Tuning a nanobody against a sulfur carrier protein

The most distinctive residue of this binding site was a glycine, the second of an adjacent pair in a loop beside the target's beta strands. The target was the molybdopterin synthase sulfur carrier subunit from Alphaproteobacteria, and the binder was a nanobody of 113 residues. Every structure and every verdict on binding here came from computation, and none was measured.

Target sequence: MKVFVRVLGFSNIDTIGLGPTGESYIQIPIGTSLSEFIAQLPIPNSSPAILVNGSTIPPEKRASRLLLDKDEITIFPALKGGNLFFKLPKICSID

Starting nanobody: DVQLVESGGGLVQPGGSLRLSCAASESIAGIEYMAWYRQGPGEQRELVAVISSDGNTLYADSVKGRFTISRDNAKNMVYLLMSNLRPEDTAVYYCNRIDYRPWGQGTQVTVSS

Predicted complex (target, then binder):
Amino acid sequence: MKVFVRVLGFSNIDTIGLGPTGESYIQIPIGTSLSEFIAQLPIPNSSPAILVNGSTIPPEKRASRLLLDKDEITIFPALKGGNLFFKLPKICSID
Amino acid sequence: DVQLVESGGGLVQPGGSLRLSCAASESIAGIEYMAWYRQGPGEQRELVAVISSDGNTLYADSVKGRFTISRDNAKNMVYLLMSNLRPEDTAVYYCNRIDYRPWGQGTQVTVSS
């Protein structure tokens, strides 16, 4: 199945494997959960905000949220206390 | 579909201020994240600010302390108050839902002495 992913607000977006814009269509196996999908992305040291089709998916629901064909996934830094509190390092050593 | 129209751009001197406005065609009260983006000459579009329905905000480091995002759900408006503007802030500014791909025309901000 094919999903659309967009990663925003992180530095070095071109190193995540989604191209220079941080957006891509990705082929994934049927039955992939949101948590399994996110684990494949090199997004370090964060509790990111994640939307699927415009709806926020909190961390406790990600393992049970099975992705569907043509799902749109948006990932950005969590809005903690109203500001961006940390800079993400360049991702290296994650497969 | 919610239509979003940006306005309030213009030519301003360095150190000046502008307030950008974003008018929505439908209620934004149910939209969790609204955002401002910008695209400078020869640059990729970048996230500038985000505001949640609860009023929490996120700013790019380059604008932190100078820009303020706000939303008025009763008026279906999102604002970007820009102060202490620099030539590097010259860009077309776009308002959008953070997860929505169609872009409006934007509003041009030019900071020049």

Numbering runs sequentially along each chain and follows no antibody scheme. In the starting model, the binder's Tyr33 in CDR1 lay against the target's Leu51, Phe76 and Leu79. CDR2 gathered around that same Leu79, while CDR3 reached across the strands. Each variant was built on the best design so far, called the template.

The binder with Leu58Ile was predicted to be a weaker hit than the template. Leu58, in CDR2, had rested against the target's Leu79 and Leu84, and the variant could not be placed reliably. Isoleucine branches closer to the backbone than leucine, so shape may have mattered as well as hydrophobicity.

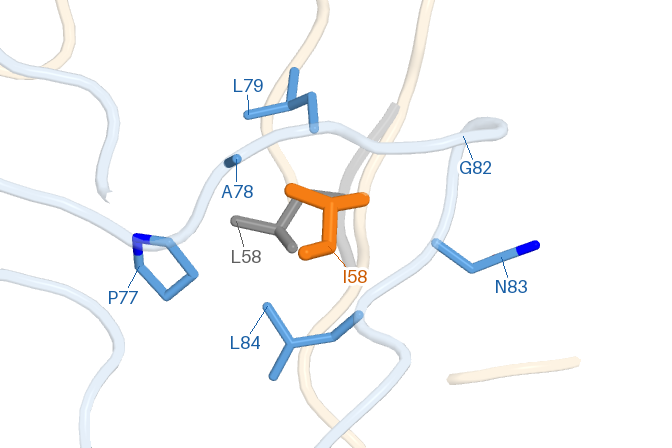
Leu58Ile laid onto the template's pose, with the old side chain gray, the new one orange and target residues, including Leu79 and Leu84, blue. Each close-up shows one of several predicted models, with close polar atoms joined by dashes; a bond that most other predictions lack is treated as absent in the text.

Tyr33Asn appeared severely detrimental to predicted binding. The tyrosine had bridged the target's Leu51, Phe76 and Leu79, and no trustworthy pose emerged without it. A small polar amide was probably a poor substitute for a ring on that greasy patch.

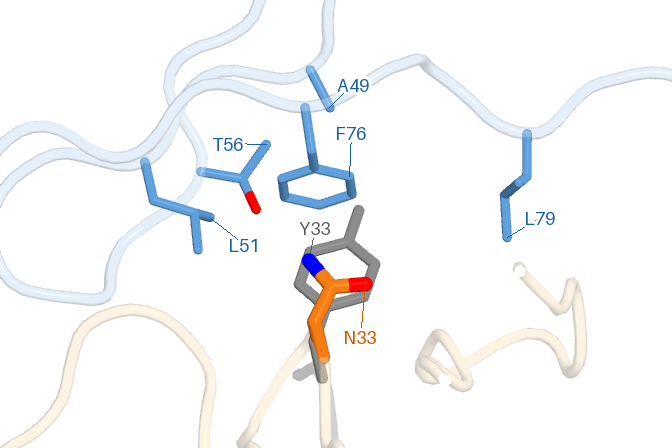
Tyr33Asn beside the target's Leu51, Phe76 and Leu79.

After Thr57Asn/Leu58Ile/Tyr100Phe, the binder was expected to hold the target more loosely than the template did. Thr57 had hydrogen-bonded to the backbone of the target's Gly82, while Tyr100 in CDR3 had only grazed the target's Arg6. The new contacts were uncertain, and since Leu58Ile had already hurt alone, the other mutations could not be judged.

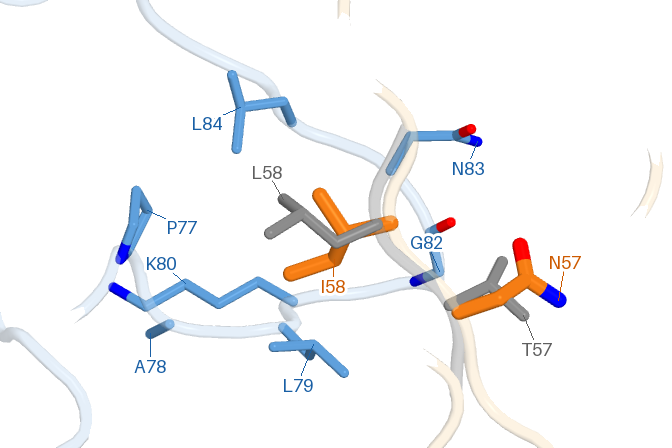
Thr57Asn and Leu58Ile laid onto the template's pose, near the target's Leu79, Gly82 and Leu84.

Introducing Tyr59Ala left predicted binding steady. This CDR2 tyrosine had brushed the target's Asn83 and Leu84, and alanine made no lasting contact. The ring seemed to contribute little, and the template stayed unchanged.

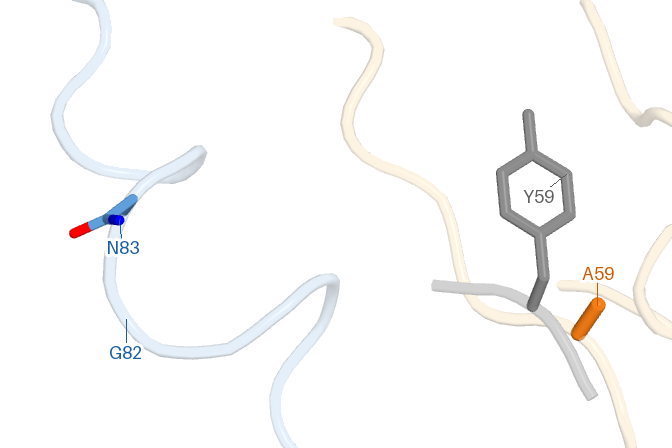
Tyr59Ala near the target's Gly82 and Asn83.

The binder with Asn56Thr/Tyr59Phe/Arg101Asn was expected to bind less avidly than the template. Asn56 in CDR2 had leaned on the target's Leu79. Arg101 in CDR3 had met the target's Phe4, hydrogen-bonded to its Tyr25 and formed a salt bridge with its Glu72. Removing that long, charged side chain was a plausible cost, but the pose was unresolved and no mutation was tested separately.

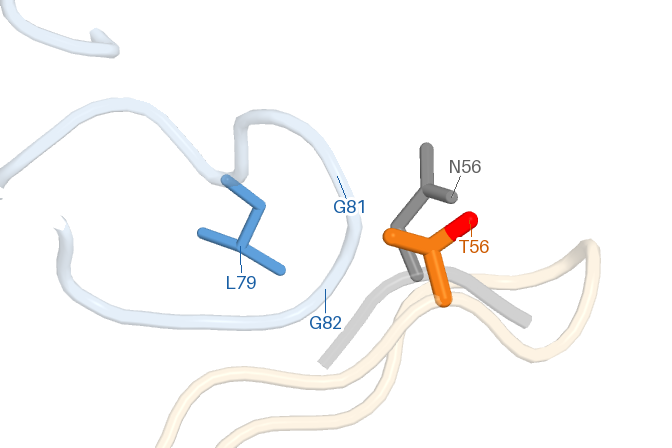
Asn56Thr laid onto the template's pose, near the target's Leu79, Gly81 and Gly82.

Relative to the template, Tyr100Arg probably bound better, according to the prediction, and it became the new template. Arginine only skimmed the target's Arg6, just as tyrosine had, so the local contacts did not explain the gain. The binder's overall pose did shift.

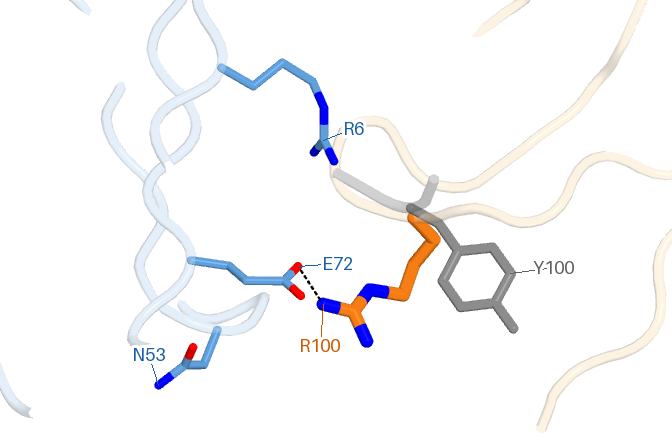
Tyr100Arg with the target's Arg6, Asn53 and Glu72.

Asp99Ser gave a weaker predicted hit than the template. Asp99, in CDR3, had sat against the target's Leu51, and the serine variant found no convincing placement. Serine may have lacked the reach or the negative charge suited to a spot near the target's Arg6.

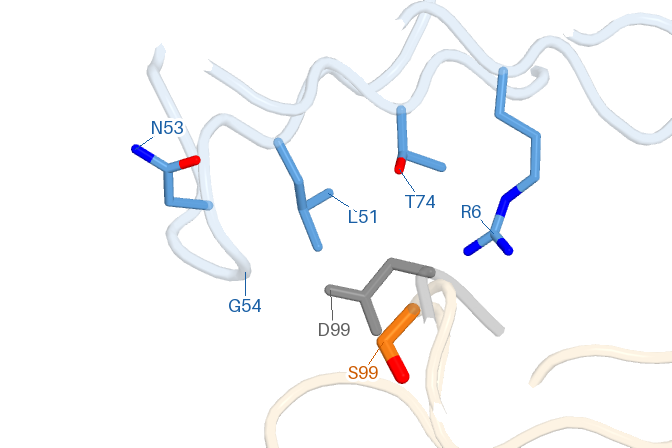
Asp99Ser with the target's Arg6, Leu51 and Gly54.

Asp99Tyr appeared strongly detrimental to modelled binding. It replaced the same contact with the target's Leu51 and also left the pose undetermined. With both a smaller and a much larger neutral residue faring badly, this position seemed to prefer an acid of modest bulk.

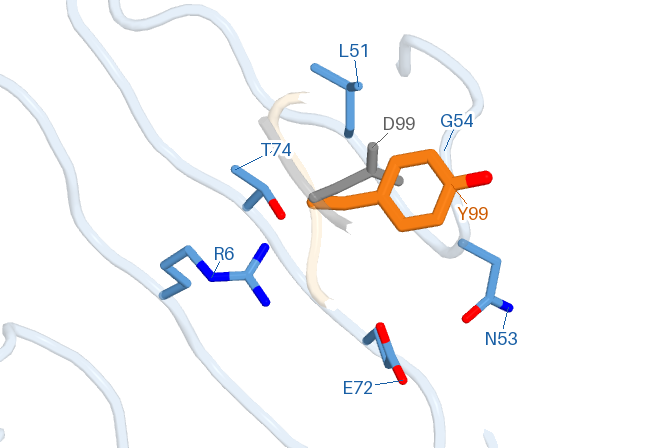
Asp99Tyr among the target's Arg6, Leu51, Glu72 and Thr74.

After Leu58Phe, the modelled binder held on more tightly than the template did, and the mutation was carried forward. In the shifted pose, leucine had touched the target's Pro77 and Leu79. Phenylalanine kept both and reached Gly9 as well. Elsewhere, the binder's framework Leu47 gained contact with the target's Gly9, and its Asn56 with the target's Gly81. A flat ring can lie against proline and the exposed backbone of glycine, which may explain why it helped where isoleucine had hurt.

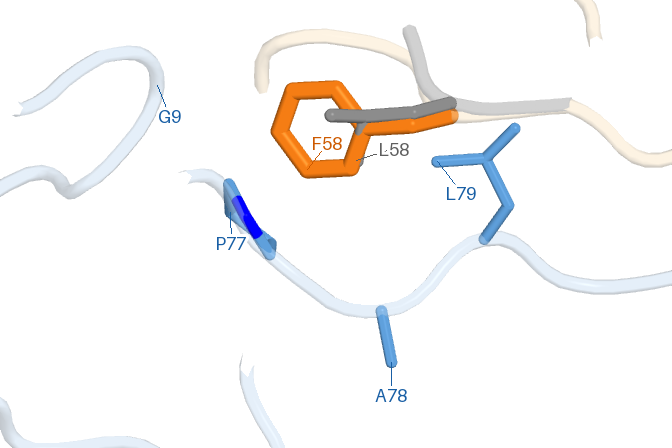
Leu58Phe with the target's Gly9, Pro77 and Leu79.

Introducing Asn56Lys/Ile98Val/Asp99Glu produced tighter predicted binding, and all three mutations entered the template. Lys56 kept asparagine's contacts along the target's Leu79, Lys80 and Gly81 and extended them to Gly82. In CDR3, Val98 stayed on the target's Phe76 but traded Leu8 for Thr74. Glu99 retained a backbone hydrogen bond to the target's Arg6, left its Leu51, and rested against its Gly54 where aspartate had made a hydrogen bond.

The binder's arginines also rearranged. Arg100 took up the target's Phe4, Tyr25 and Glu72, the partners Arg101 had held at the start. Arg101 lost a salt bridge with the target's Glu23 but escaped the like charge of its Arg6. No single mutation could be credited with the gain.

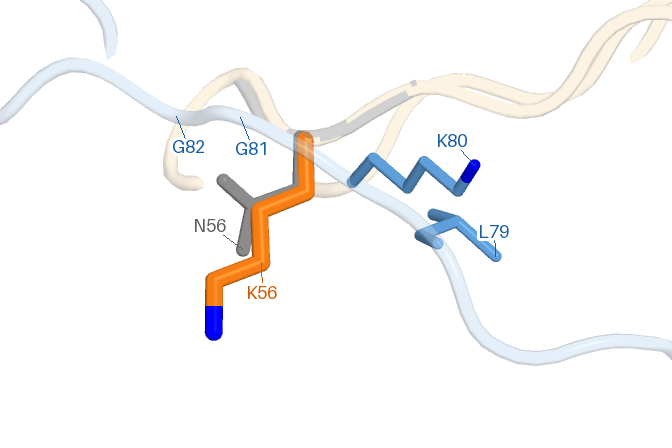
Asn56Lys, with the old binder laid onto the new pose, beside the target's Leu79 through Gly82.

The binder with Asp54Tyr/Lys56Gln/Phe58Tyr was predicted to bind less avidly than the template. Tyr54 in CDR2 kept a backbone hydrogen bond with the target's Asn83 and added contacts with its Phe86 and Lys87, while the binder's Ser53 gained a backbone bond to the target's Leu88. However, Gln56 exchanged the target's Gly82 for Leu84, Tyr58 lost the target's Gly9, and Arg100 lost its salt bridge. The new contacts apparently did not repay those losses.

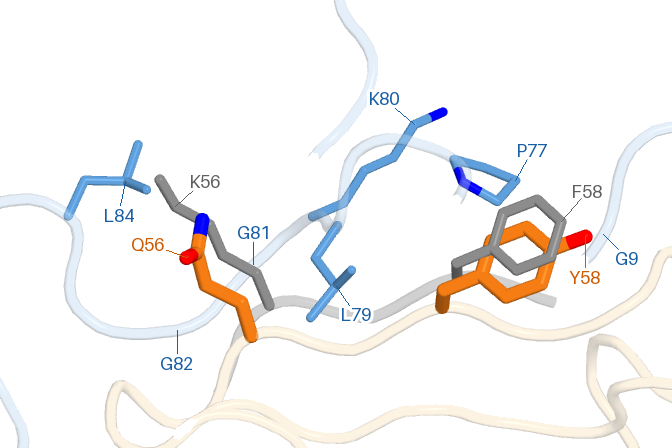
Lys56Gln and Phe58Tyr with the target's Gly9, Pro77, Leu79, Gly82 and Leu84.

Relative to the template, Phe58Ile/Arg100His/Arg101Lys was computed to bind far worse, and no dependable pose was found. It removed the ring that had covered the target's Gly9, Pro77 and Leu79, along with the arginine paired with its Glu72. Arg101 had no stable contact by then, so the first two mutations were the likelier causes.

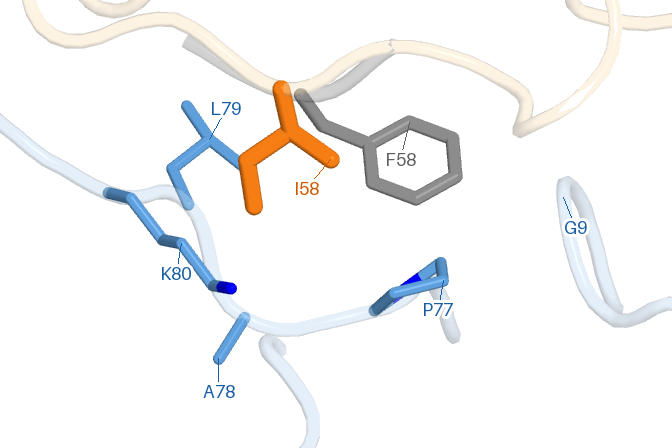
Phe58Ile laid onto the template's pose, near the target's Gly9, Pro77 and Leu79.

The binder with Ala29Ser was a comparable hit to the template in the prediction and was not kept. Neither residue at this CDR1 position held any persistent contact with the target, so the added hydroxyl presumably had little to act on.

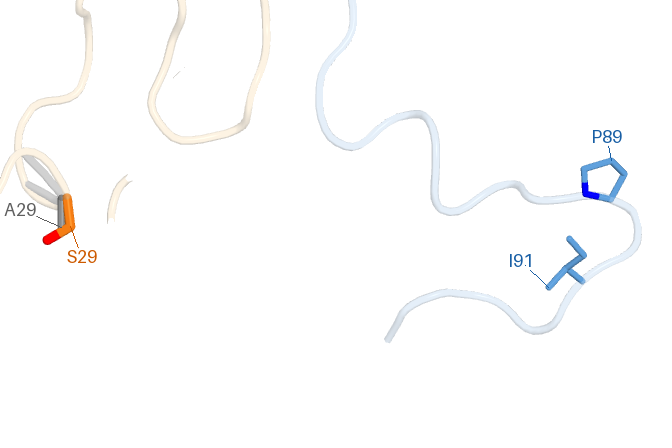
Ala29Ser with the target's Pro89 and Ile91.

Glu32Phe/Asp54Glu/Gly55Ala appeared detrimental to computed binding. Glu32 in CDR1 had hydrogen-bonded to the target's Thr56, which phenylalanine merely grazed. Glu54 lost the backbone bond to the target's Asn83. Gly55 had lightly touched the target's Gly82, Asn83 and Phe86, whereas alanine brushed only Gly82. The binder's framework Tyr37 also came off the target's Leu8. The lost hydrogen bonds may have mattered, although no mutation was isolated.

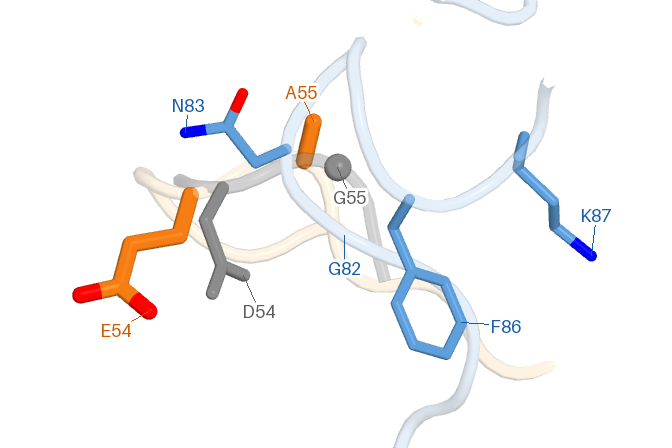
Asp54Glu and Gly55Ala near the target's Gly82, Asn83, Phe86 and Lys87.

After Lys56Asp, the binder was predicted to grip more loosely than the template did. Locally the change looked attractive: aspartate stayed against the target's Leu79 through Gly81, hydrogen-bonded to the backbone of its Gly82 and formed a salt bridge with its Lys87. The binder's Glu99 also gained the target's Leu51. Yet Arg100 let go of the target's Phe4, Tyr25 and Glu72, suggesting that a gain in one loop was outweighed by a loss in another.

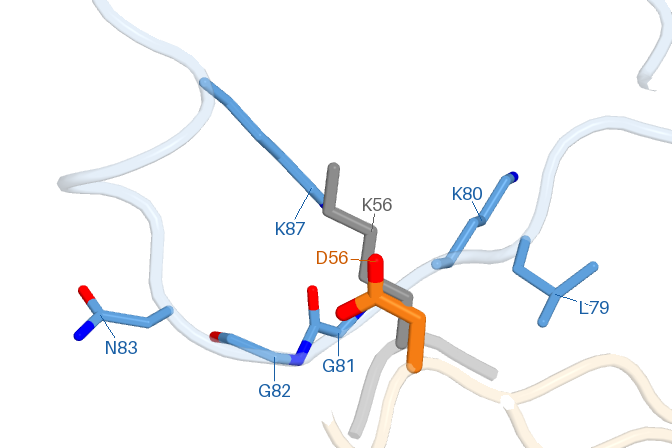
Lys56Asp with the target's Leu79 through Asn83 and Lys87.

Introducing Lys56Gly loosened predicted binding. Lysine had lain along the target's Leu79 through Gly82, a stretch that glycine scarcely reached, and the binder's Arg101 moved close to the like-charged Arg6 of the target. The long lysine side chain probably supplied useful packing and may have helped to set the pose.

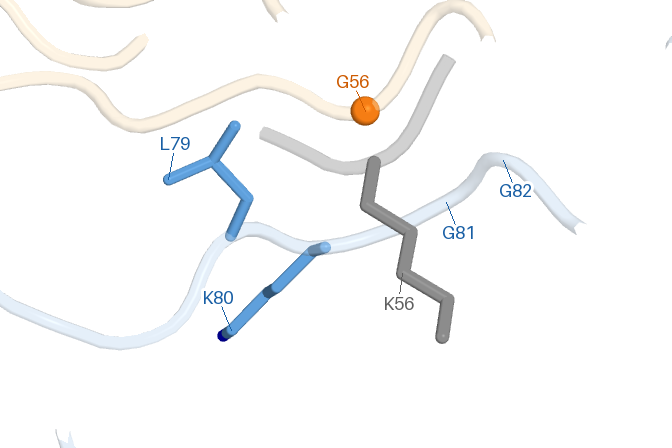
Lys56Gly beside the target's Leu79, Lys80, Gly81 and Gly82.

The best design overall carried Asn56Lys/Leu58Phe/Ile98Val/Asp99Glu/Tyr100Arg. It was predicted to bind far better than the starting nanobody, with moderate confidence in the modelled interface.

Final nanobody: DVQLVESGGGLVQPGGSLRLSCAASESIAGIEYMAWYRQGPGEQRELVAVISSDGKTFYADSVKGRFTISRDNAKNMVYLLMSNLRPEDTAVYYCNRVERRPWGQGTQVTVSS

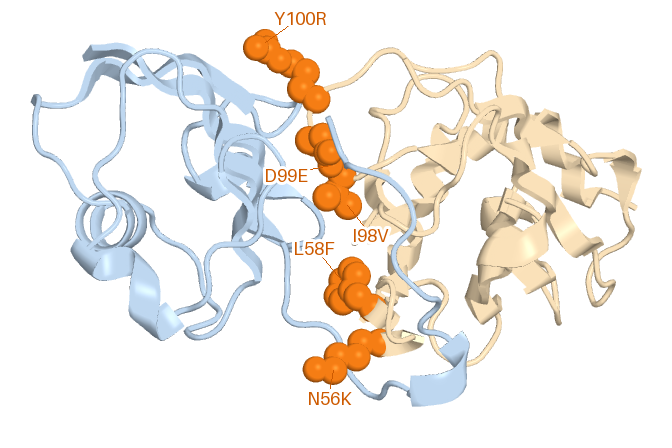
The final complex, with the target pale blue, the binder pale orange and the side chains that differ from the start as orange spheres.

The predictions favored a binder that covered the target's hydrophobic patch while engaging both the glycine-rich loop and the strands. On the patch, that meant aromatic rings: Tyr33 over the target's Leu51, Phe76 and Leu79, and Phe58 over its Gly9, Pro77 and Leu79, supported by the binder's Tyr37, Leu47, Val50 and Val98. Along the loop, they favored a long lysine at binder position 56, flanked by backbone hydrogen bonds from Asp54 and Thr57. On the strands, they favored an acid at binder position 99 and an arginine at 100 able to reach the target's Phe4, Tyr25 and Glu72.

Binder positions 29 and 59 tolerated the single changes tried. The substitutions to avoid, by these predictions, were asparagine at 33, isoleucine at 58, serine or tyrosine at 99, and glycine or aspartate at 56, along with new loop contacts that came at the expense of Arg100's salt bridge.